# Fitting a minibinder to a DUF2188 domain

Our target was a DUF2188 domain-containing protein from Pleomorphomonadaceae: MARHRYYVVAIDEQWAVKGDDDACIRCATEDEAVCTAKKVARQHHRSGDVSEVIVPDPHGYPRTAWSCG

We started from this 79-residue minibinder: SPKNVEFLARKTEKMVQIMINILRDLIEEHPQNAEKLREGIRELERIKKEADDKKELIMRIEEDENGKMNVSIRVRPLH

This is the structural model for those sequences.
Amino acid sequence: MARHRYYVVAIDEQWAVKGDDDACIRCATEDEAVCTAKKVARQHHRSGDVSEVIVPDPHGYPRTAWSCG
Amino acid sequence: SPKNVEFLARKTEKMVQIMINILRDLIEEHPQNAEKLREGIRELERIKKEADDKKELIMRIEEDENGKMNVSIRVRPLH
């Protein structure tokens, strides 16, 4: 059982999901980034691992938007 | 509205399988794009059989303003 974290970050007027496993997902919007991060995290959960998606709140602070395990 | 997502990850069996499963989930969400999504799955299945941790996999999923999707997959050396 491994732990996976996916961080939603804003970069150069675009959005990205950065994973602990060197994965990088570039997206046009925050909603796409969050949705895609959840899809990837869910696949890890299906394989028995723990995962979470971390997003900025309205003030820019990180918060867990989705977790399982 | 036009959207695009670009996955960049090591070409490991696990990451290729995750990408396959994501495309399978997208078929359920966008059945009108099933043919294009299945083309991407077939390409990823071929890539999965050629394990090579010295390469990166790049998958782009694009959706135009009419909801028509395209999937492109590239493999490149790590560097």

The site combined a strand of the target, Asp22 to Cys27, with a helix face running from Glu32 to Ser47. The binder laid its first strand alongside the target's strand and its first helix across the target's helix. Every structure here was computed, and every effect on binding is a model's judgment of the interface, with nothing measured.

## 1. Leu8Phe and Glu29Leu

We began with mutations in both the binder's strand and its helix. Leu8 had made a backbone hydrogen bond with target Cys24, and Glu29 a salt bridge with target Lys39.

Predicted binding fell sharply against the starting design, and no reliable pose emerged. The bulkier ring may have disturbed the strand, or the lost charge may have mattered, but this candidate could not separate the two. We kept neither mutation.

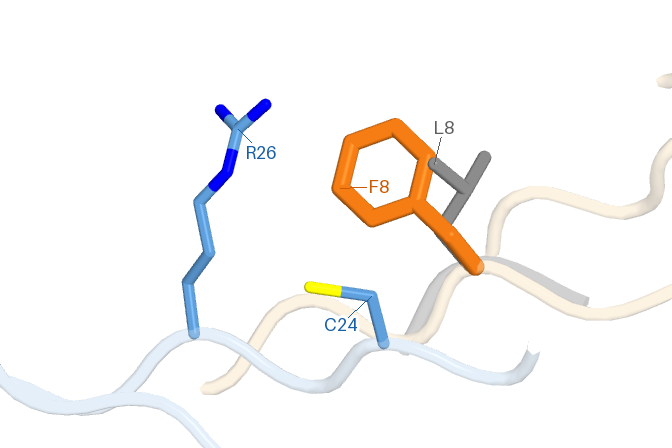
Leu8Phe beside target Cys24 and Arg26, with the old side chain gray, the new one orange and target residues blue. Dashes in these pictures mark polar contacts in a single prediction; the text counts only contacts that most of the models share.

## 2. Asn4Asp

Asn4, early in the binder's strand, had only grazed target Arg26, Cys27, Ala28 and Glu32.

The predicted interaction benefited, and this became the best design so far. Asp4 hydrogen-bonded to target Glu32 through its backbone. Perhaps the end of the strand sat better, though the contacts did not explain why an acid helped so near another acid.

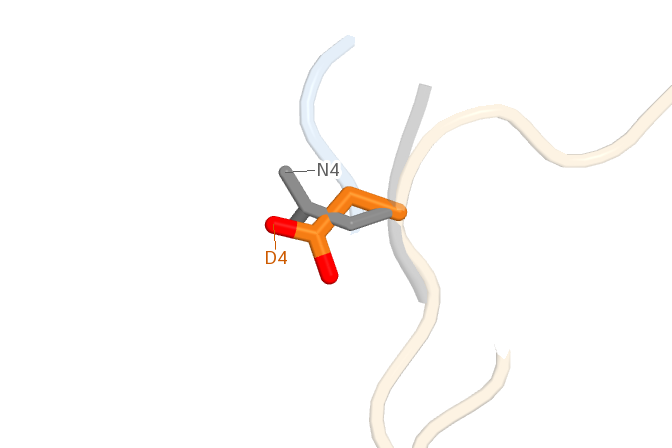
Asn4Asp, with no target residue close enough to be drawn.

## 3. Lys3Ile

Next door, in a binder loop, Lys3 had been making a backbone hydrogen bond to target Glu32.

With isoleucine there, the interaction was predicted to be essentially unaffected. Ile3 only brushed Glu32, which suggested that neither that bond nor the lysine's charge contributed much. Lys3 stayed.

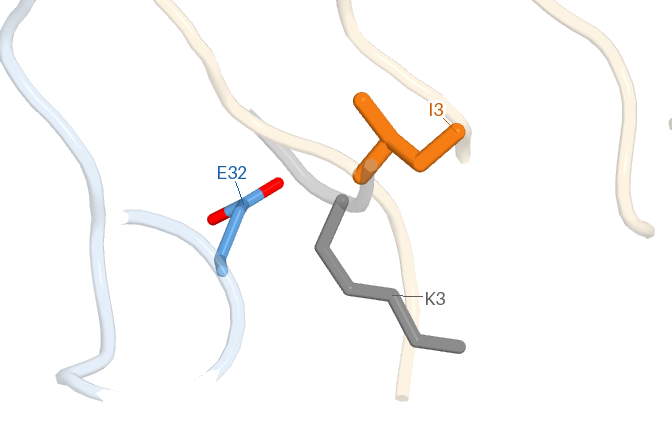
Lys3Ile beside target Glu32.

## 4. Asn21Gly and Asp25Glu

Now to the binder's first helix. Asn21 had leaned on target Gln43 and hydrogen-bonded to it. Asp25 had also bonded to Gln43, while forming a salt bridge with target Arg46.

Relative to the best design so far, this candidate probably bound better, according to the model, and both mutations went forward. Gly21 hardly met Gln43. Glu25 kept its own bond to Gln43, rested against target Arg42 and formed salt bridges with target Lys39, Arg42 and Arg46. Binder Ile18 and Ile22 also settled against target Val40 and Lys39, respectively.

A longer acid may have reached the basic patch more easily, and glycine may have let the helices approach. We could not credit either alone.

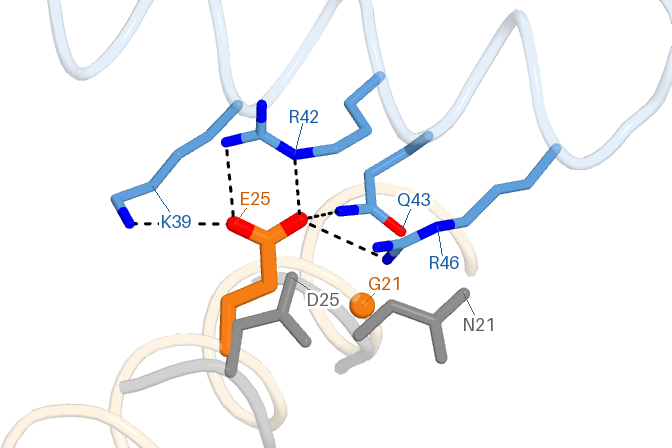
Asn21Gly and Asp25Glu with target Lys39, Arg42, Gln43 and Arg46.

## 5. Ile22Lys

In the same binder helix, Ile22 had been resting against target Lys39 and Val40.

Computed binding dropped steeply, with no convincing placement of the binder. The likely problem was a positive charge pushed into a hydrophobic contact, right beside the target's own lysine. We kept Ile22.

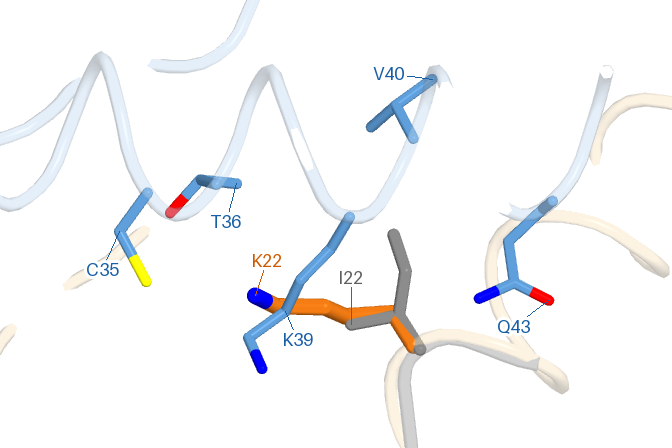
Ile22Lys laid onto the earlier design's pose, with target Cys35, Thr36, Lys39, Val40 and Gln43.

## 6. Val5Ile and Lys48Leu

Val5, on the binder's strand, had sat against target Cys27. Lys48, in the binder's second helix, had no lasting contact with the target.

The modelled interaction benefited, making this the best design so far. Ile5 touched both Cys27 and target Glu32, while Leu48 still made no regular contact. Binder Asp4 regained its backbone bond to Glu32, which had lapsed, and binder Lys14 and Glu25 came to lie against target His44 and Lys39, respectively.

Isoleucine suits a strand as valine does, and its extra carbon plausibly filled more space. An indirect contribution from Leu48 remained possible.

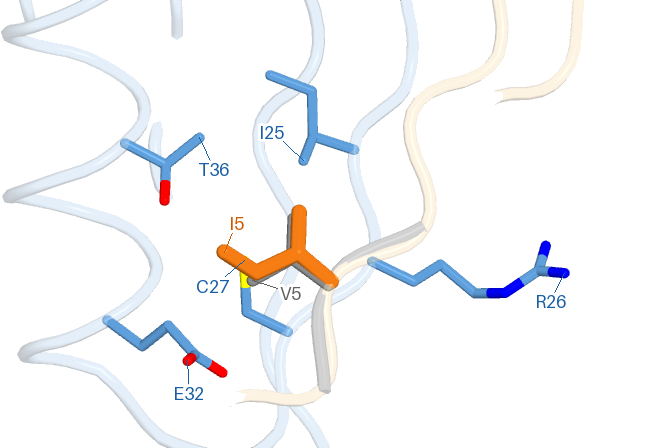
Val5Ile with target Ile25, Arg26, Cys27, Glu32 and Thr36.

## 7. Ile18Val

Ile18, in the binder's first helix, had nestled against target Val40, Gln43 and His44.

Shortening it left the predicted interaction about where it was. Val18 still covered Val40 and Gln43 but no longer reached His44. Elsewhere, binder Lys3 made a backbone bond to target Glu32, and binder Glu6 lost its salt bridge with target Arg26. A slightly smaller hydrophobic residue apparently sufficed, but with no gain we retained Ile18.

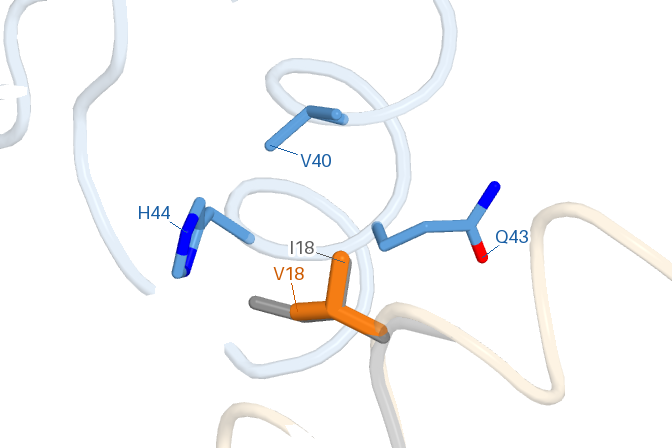
Ile18Val with target Val40, Gln43 and His44.

## 8. Ile5Glu and Arg10Lys

Back on the binder's strand, Ile5 had been touching target Cys27 and Glu32, while Arg10 only skimmed target Asp22.

This candidate was expected to bind far worse than the best design so far, and the model could not settle on a pose. Glu5 was the stronger suspect, since it put an acid into a packing position beside Glu32, whereas Lys10 preserved a charge at the margin. Neither was tested alone, and neither was kept.

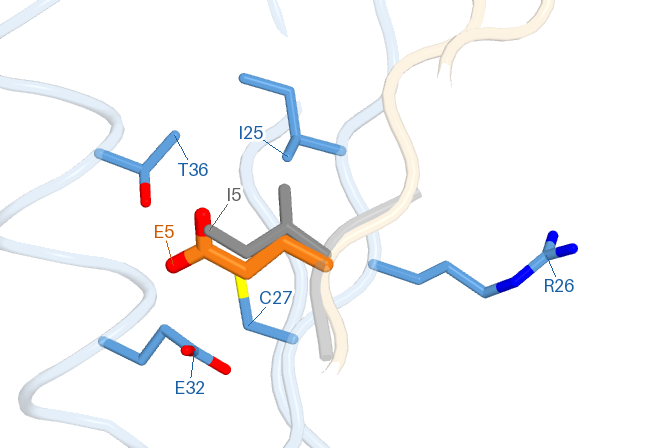
Ile5Glu laid onto the earlier design's pose, with target Ile25, Arg26, Cys27, Glu32 and Thr36.

## 9. Lys3Ile and Lys36Val

By now binder Lys3 had only a glancing contact with target Glu32. Lys36, in the binder's second helix, had no consistent partner on the target.

Predicted binding was flat against the best design so far. Ile3 and Val36 were as uninvolved as the lysines they replaced, although binder Leu26 picked up a contact with target Lys39. Both positions seemed peripheral, and we left them unchanged.

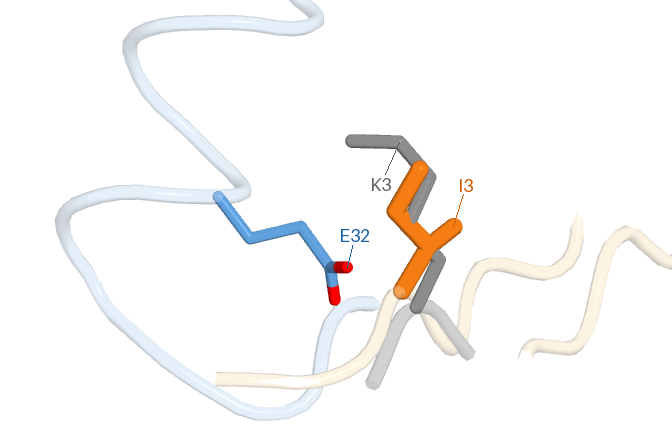
Lys3Ile next to target Glu32.

## 10. Pro2His and Glu25Gln

Pro2, at the binder's tip, had just grazed target Glu32. Binder Glu25 had engaged target Lys39, Arg42 and Arg46 through salt bridges, and Gln43 through a hydrogen bond.

The computed interaction suffered, so we dropped both mutations. His2 made no persistent contact. Gln25 lay against Lys39 and hydrogen-bonded to its backbone, but the salt bridges and the Gln43 bond were gone. Glutamine has glutamate's length without its charge, so neutralization was the likelier cause, though His2 may have contributed.

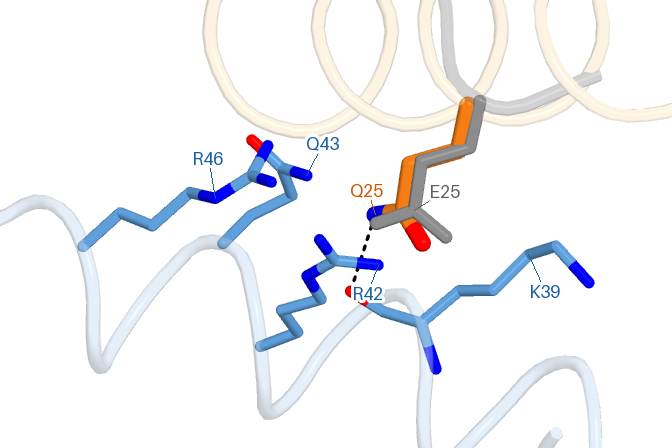
Glu25Gln with target Lys39, Arg42, Gln43 and Arg46.

## 11. Phe7Tyr and Glu25Asp

Phe7, on the binder's strand, had lain against target Ile25 and Val40. Binder Glu25 had spanned the target's basic patch and Gln43.

The model disfavored this interaction, and neither mutation went forward. Tyr7 kept Ile25 but exchanged Val40 for target Thr36. Asp25 held Arg42, Arg46 and Gln43 but missed Lys39. Binder Asp4 and Ile5 let go of target Glu32, and binder Ile18 left Val40, while binder Gly21 and Ile22 gained contacts with Gln43 and Val40, respectively.

The added hydroxyl may have fitted poorly in a hydrophobic spot, the shorter acid may have cost something, or both.

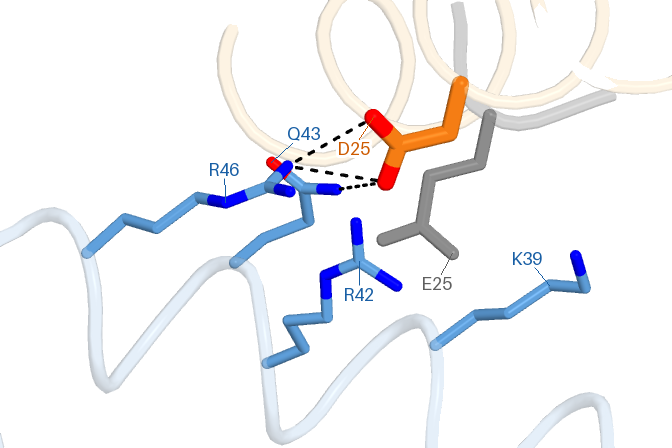
Glu25Asp with target Lys39, Arg42, Gln43 and Arg46.

## 12. Glu29Val

Glu29, farther along the binder's first helix, had formed a salt bridge with target Lys39.

Relative to the best design so far, the valine variant was predicted to bind much more weakly. Val29 found no stable partner, and binder Glu25 lost its own salt bridge to Lys39. Binder Phe7 shifted from target Val40 to Thr36, and binder Asp4 lost its bond to target Glu32.

This single mutation suggested that Glu29 helped anchor the whole arrangement, though valine's poor fit in helices may also have counted. Glu29 stayed.

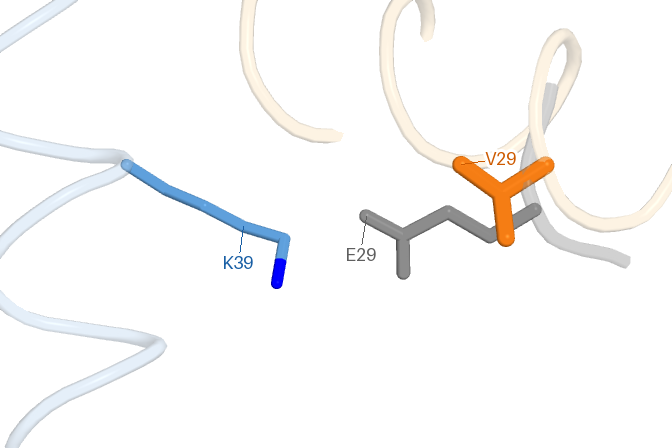
Glu29Val beside target Lys39.

## 13. Ile18Ser

We returned to binder Ile18, with its contacts to target Val40, Gln43 and His44.

Modelled binding went down heavily, and we kept the isoleucine. Ser18 touched only Gln43. Binder Ile22 picked up Val40, but binder Lys14 left His44, and the Asp4 bond to target Glu32 disappeared. Remember that valine had been tolerated here: serine was probably too small and polar to cover the patch around Val40.

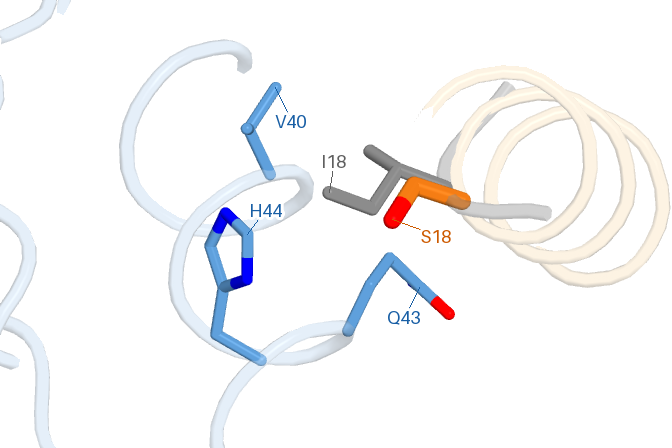
Ile18Ser with target Val40, Gln43 and His44.

## 14. Glu25Gln and Glu29Asp

These binder glutamates had both formed salt bridges with target Lys39, and Glu25 had also reached target Arg42, Gln43 and Arg46.

The predicted interaction suffered badly, and both glutamates were retained. Asp29 preserved its salt bridge, but Gln25 again contacted only Lys39. Binder Ile5, Phe7 and Lys14 came away from target Glu32, Val40 and His44, respectively, while binder Ile22 gained Val40.

Losing the charge at position 25 was again a plausible cause. The shorter Asp29 may have added strain by pulling the helix out of place.

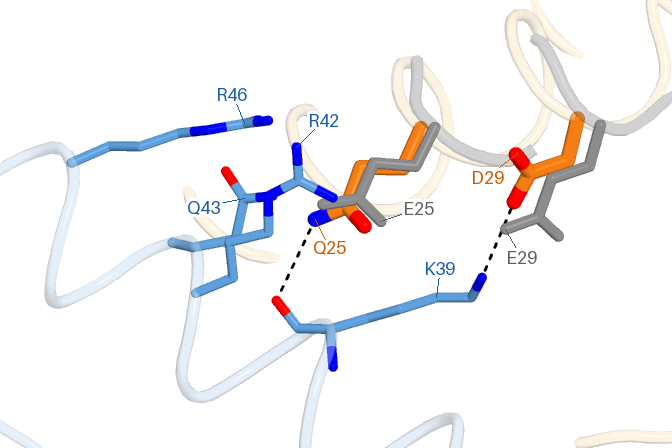
Glu25Gln and Glu29Asp with target Lys39, Arg42, Gln43 and Arg46.

## 15. Lys3Phe and Glu25Asp

Binder Lys3 had only brushed target Glu32, while binder Glu25 had held target Lys39, Arg42, Gln43 and Arg46.

Under this variant, the interaction was expected to be largely unaffected, and we adopted neither mutation. Phe3 rested on Glu32, Asp25 kept only Gln43 and Arg46, and binder Ile5 gained a contact with target Ile25.

Charge at position 25 therefore seemed more important than length. That also cast suspicion on Tyr7 in candidate 11, although the new packing here could have masked a cost from Asp25.

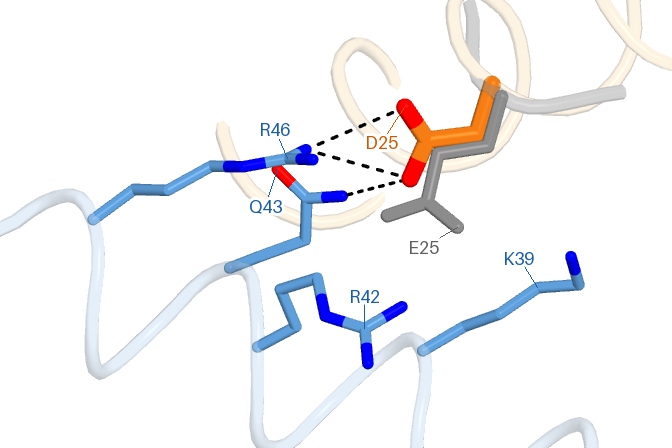
Glu25Asp facing target Lys39, Arg42, Gln43 and Arg46.

## 16. Ile5His and Ile18Glu

On the binder's strand, Ile5 had touched target Cys27 and Glu32. On its helix, Ile18 had covered target Val40, Gln43 and His44.

This candidate probably bound far worse than the best design so far, by the model's estimate, and it yielded no trustworthy pose. Both mutations put polar groups where hydrophobic side chains had packed, so either could have been responsible. We kept neither.

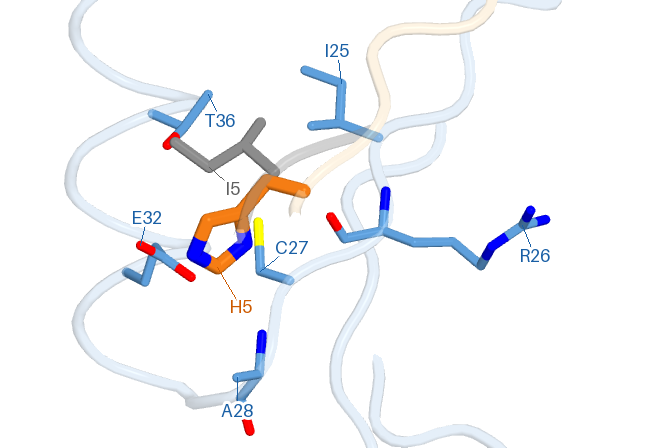
Ile5His laid onto the earlier design's pose, with target Ile25, Arg26, Cys27, Ala28, Glu32 and Thr36.

## What this target wants

The best design overall was candidate 6, carrying Asn4Asp, Val5Ile, Asn21Gly, Asp25Glu and Lys48Leu. Its interface was modelled with confidence, and it was predicted to bind far better than the starting design.

Here is its sequence: SPKDIEFLARKTEKMVQIMIGILRELIEEHPQNAEKLREGIRELERILKEADDKKELIMRIEEDENGKMNVSIRVRPLH

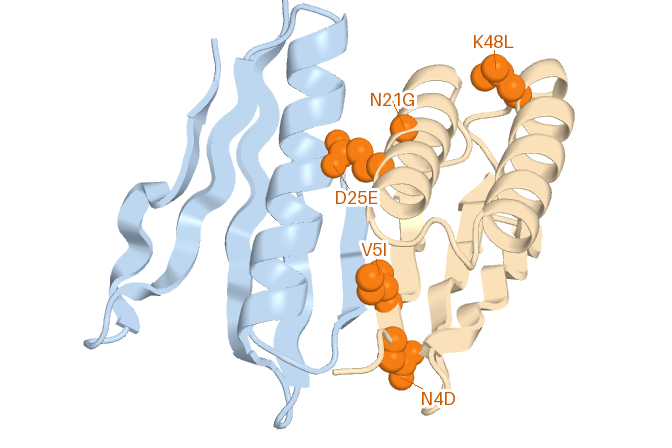
The whole final complex, with the target pale blue, the binder pale orange and side chains that differ from the start as orange spheres.

So what did the predictions favor? First, a paired strand, with the backbones of binder Glu6 and Leu8 bonded to target Arg26 and Cys24, and Ala9 against target Ala23. Aspartate was preferred to asparagine at binder position 4, near target Glu32.

Second, they favored hydrophobic packing: binder Ile5 on target Cys27, Phe7 on target Ile25 and Val40, isoleucine or valine at position 18 over target Val40, and Ile22 against target Lys39.

Third, they favored complementary charges. Binder position 25 called for an acid, with glutamate reaching farthest across target Lys39, Arg42 and Arg46, and position 29 for glutamate facing Lys39. Binder Lys14, never varied, met target His44, Ser47 and Asp49.

Binder position 3 was permissive, and Gly21 and Leu48 helped, if at all, in ways never isolated. The predictions argued against polar or charged residues at binder positions 18 and 22, and against removing the acid at 29. Polar residues at 5 and a neutral residue at 25 also looked best avoided, though that evidence came only from paired mutations.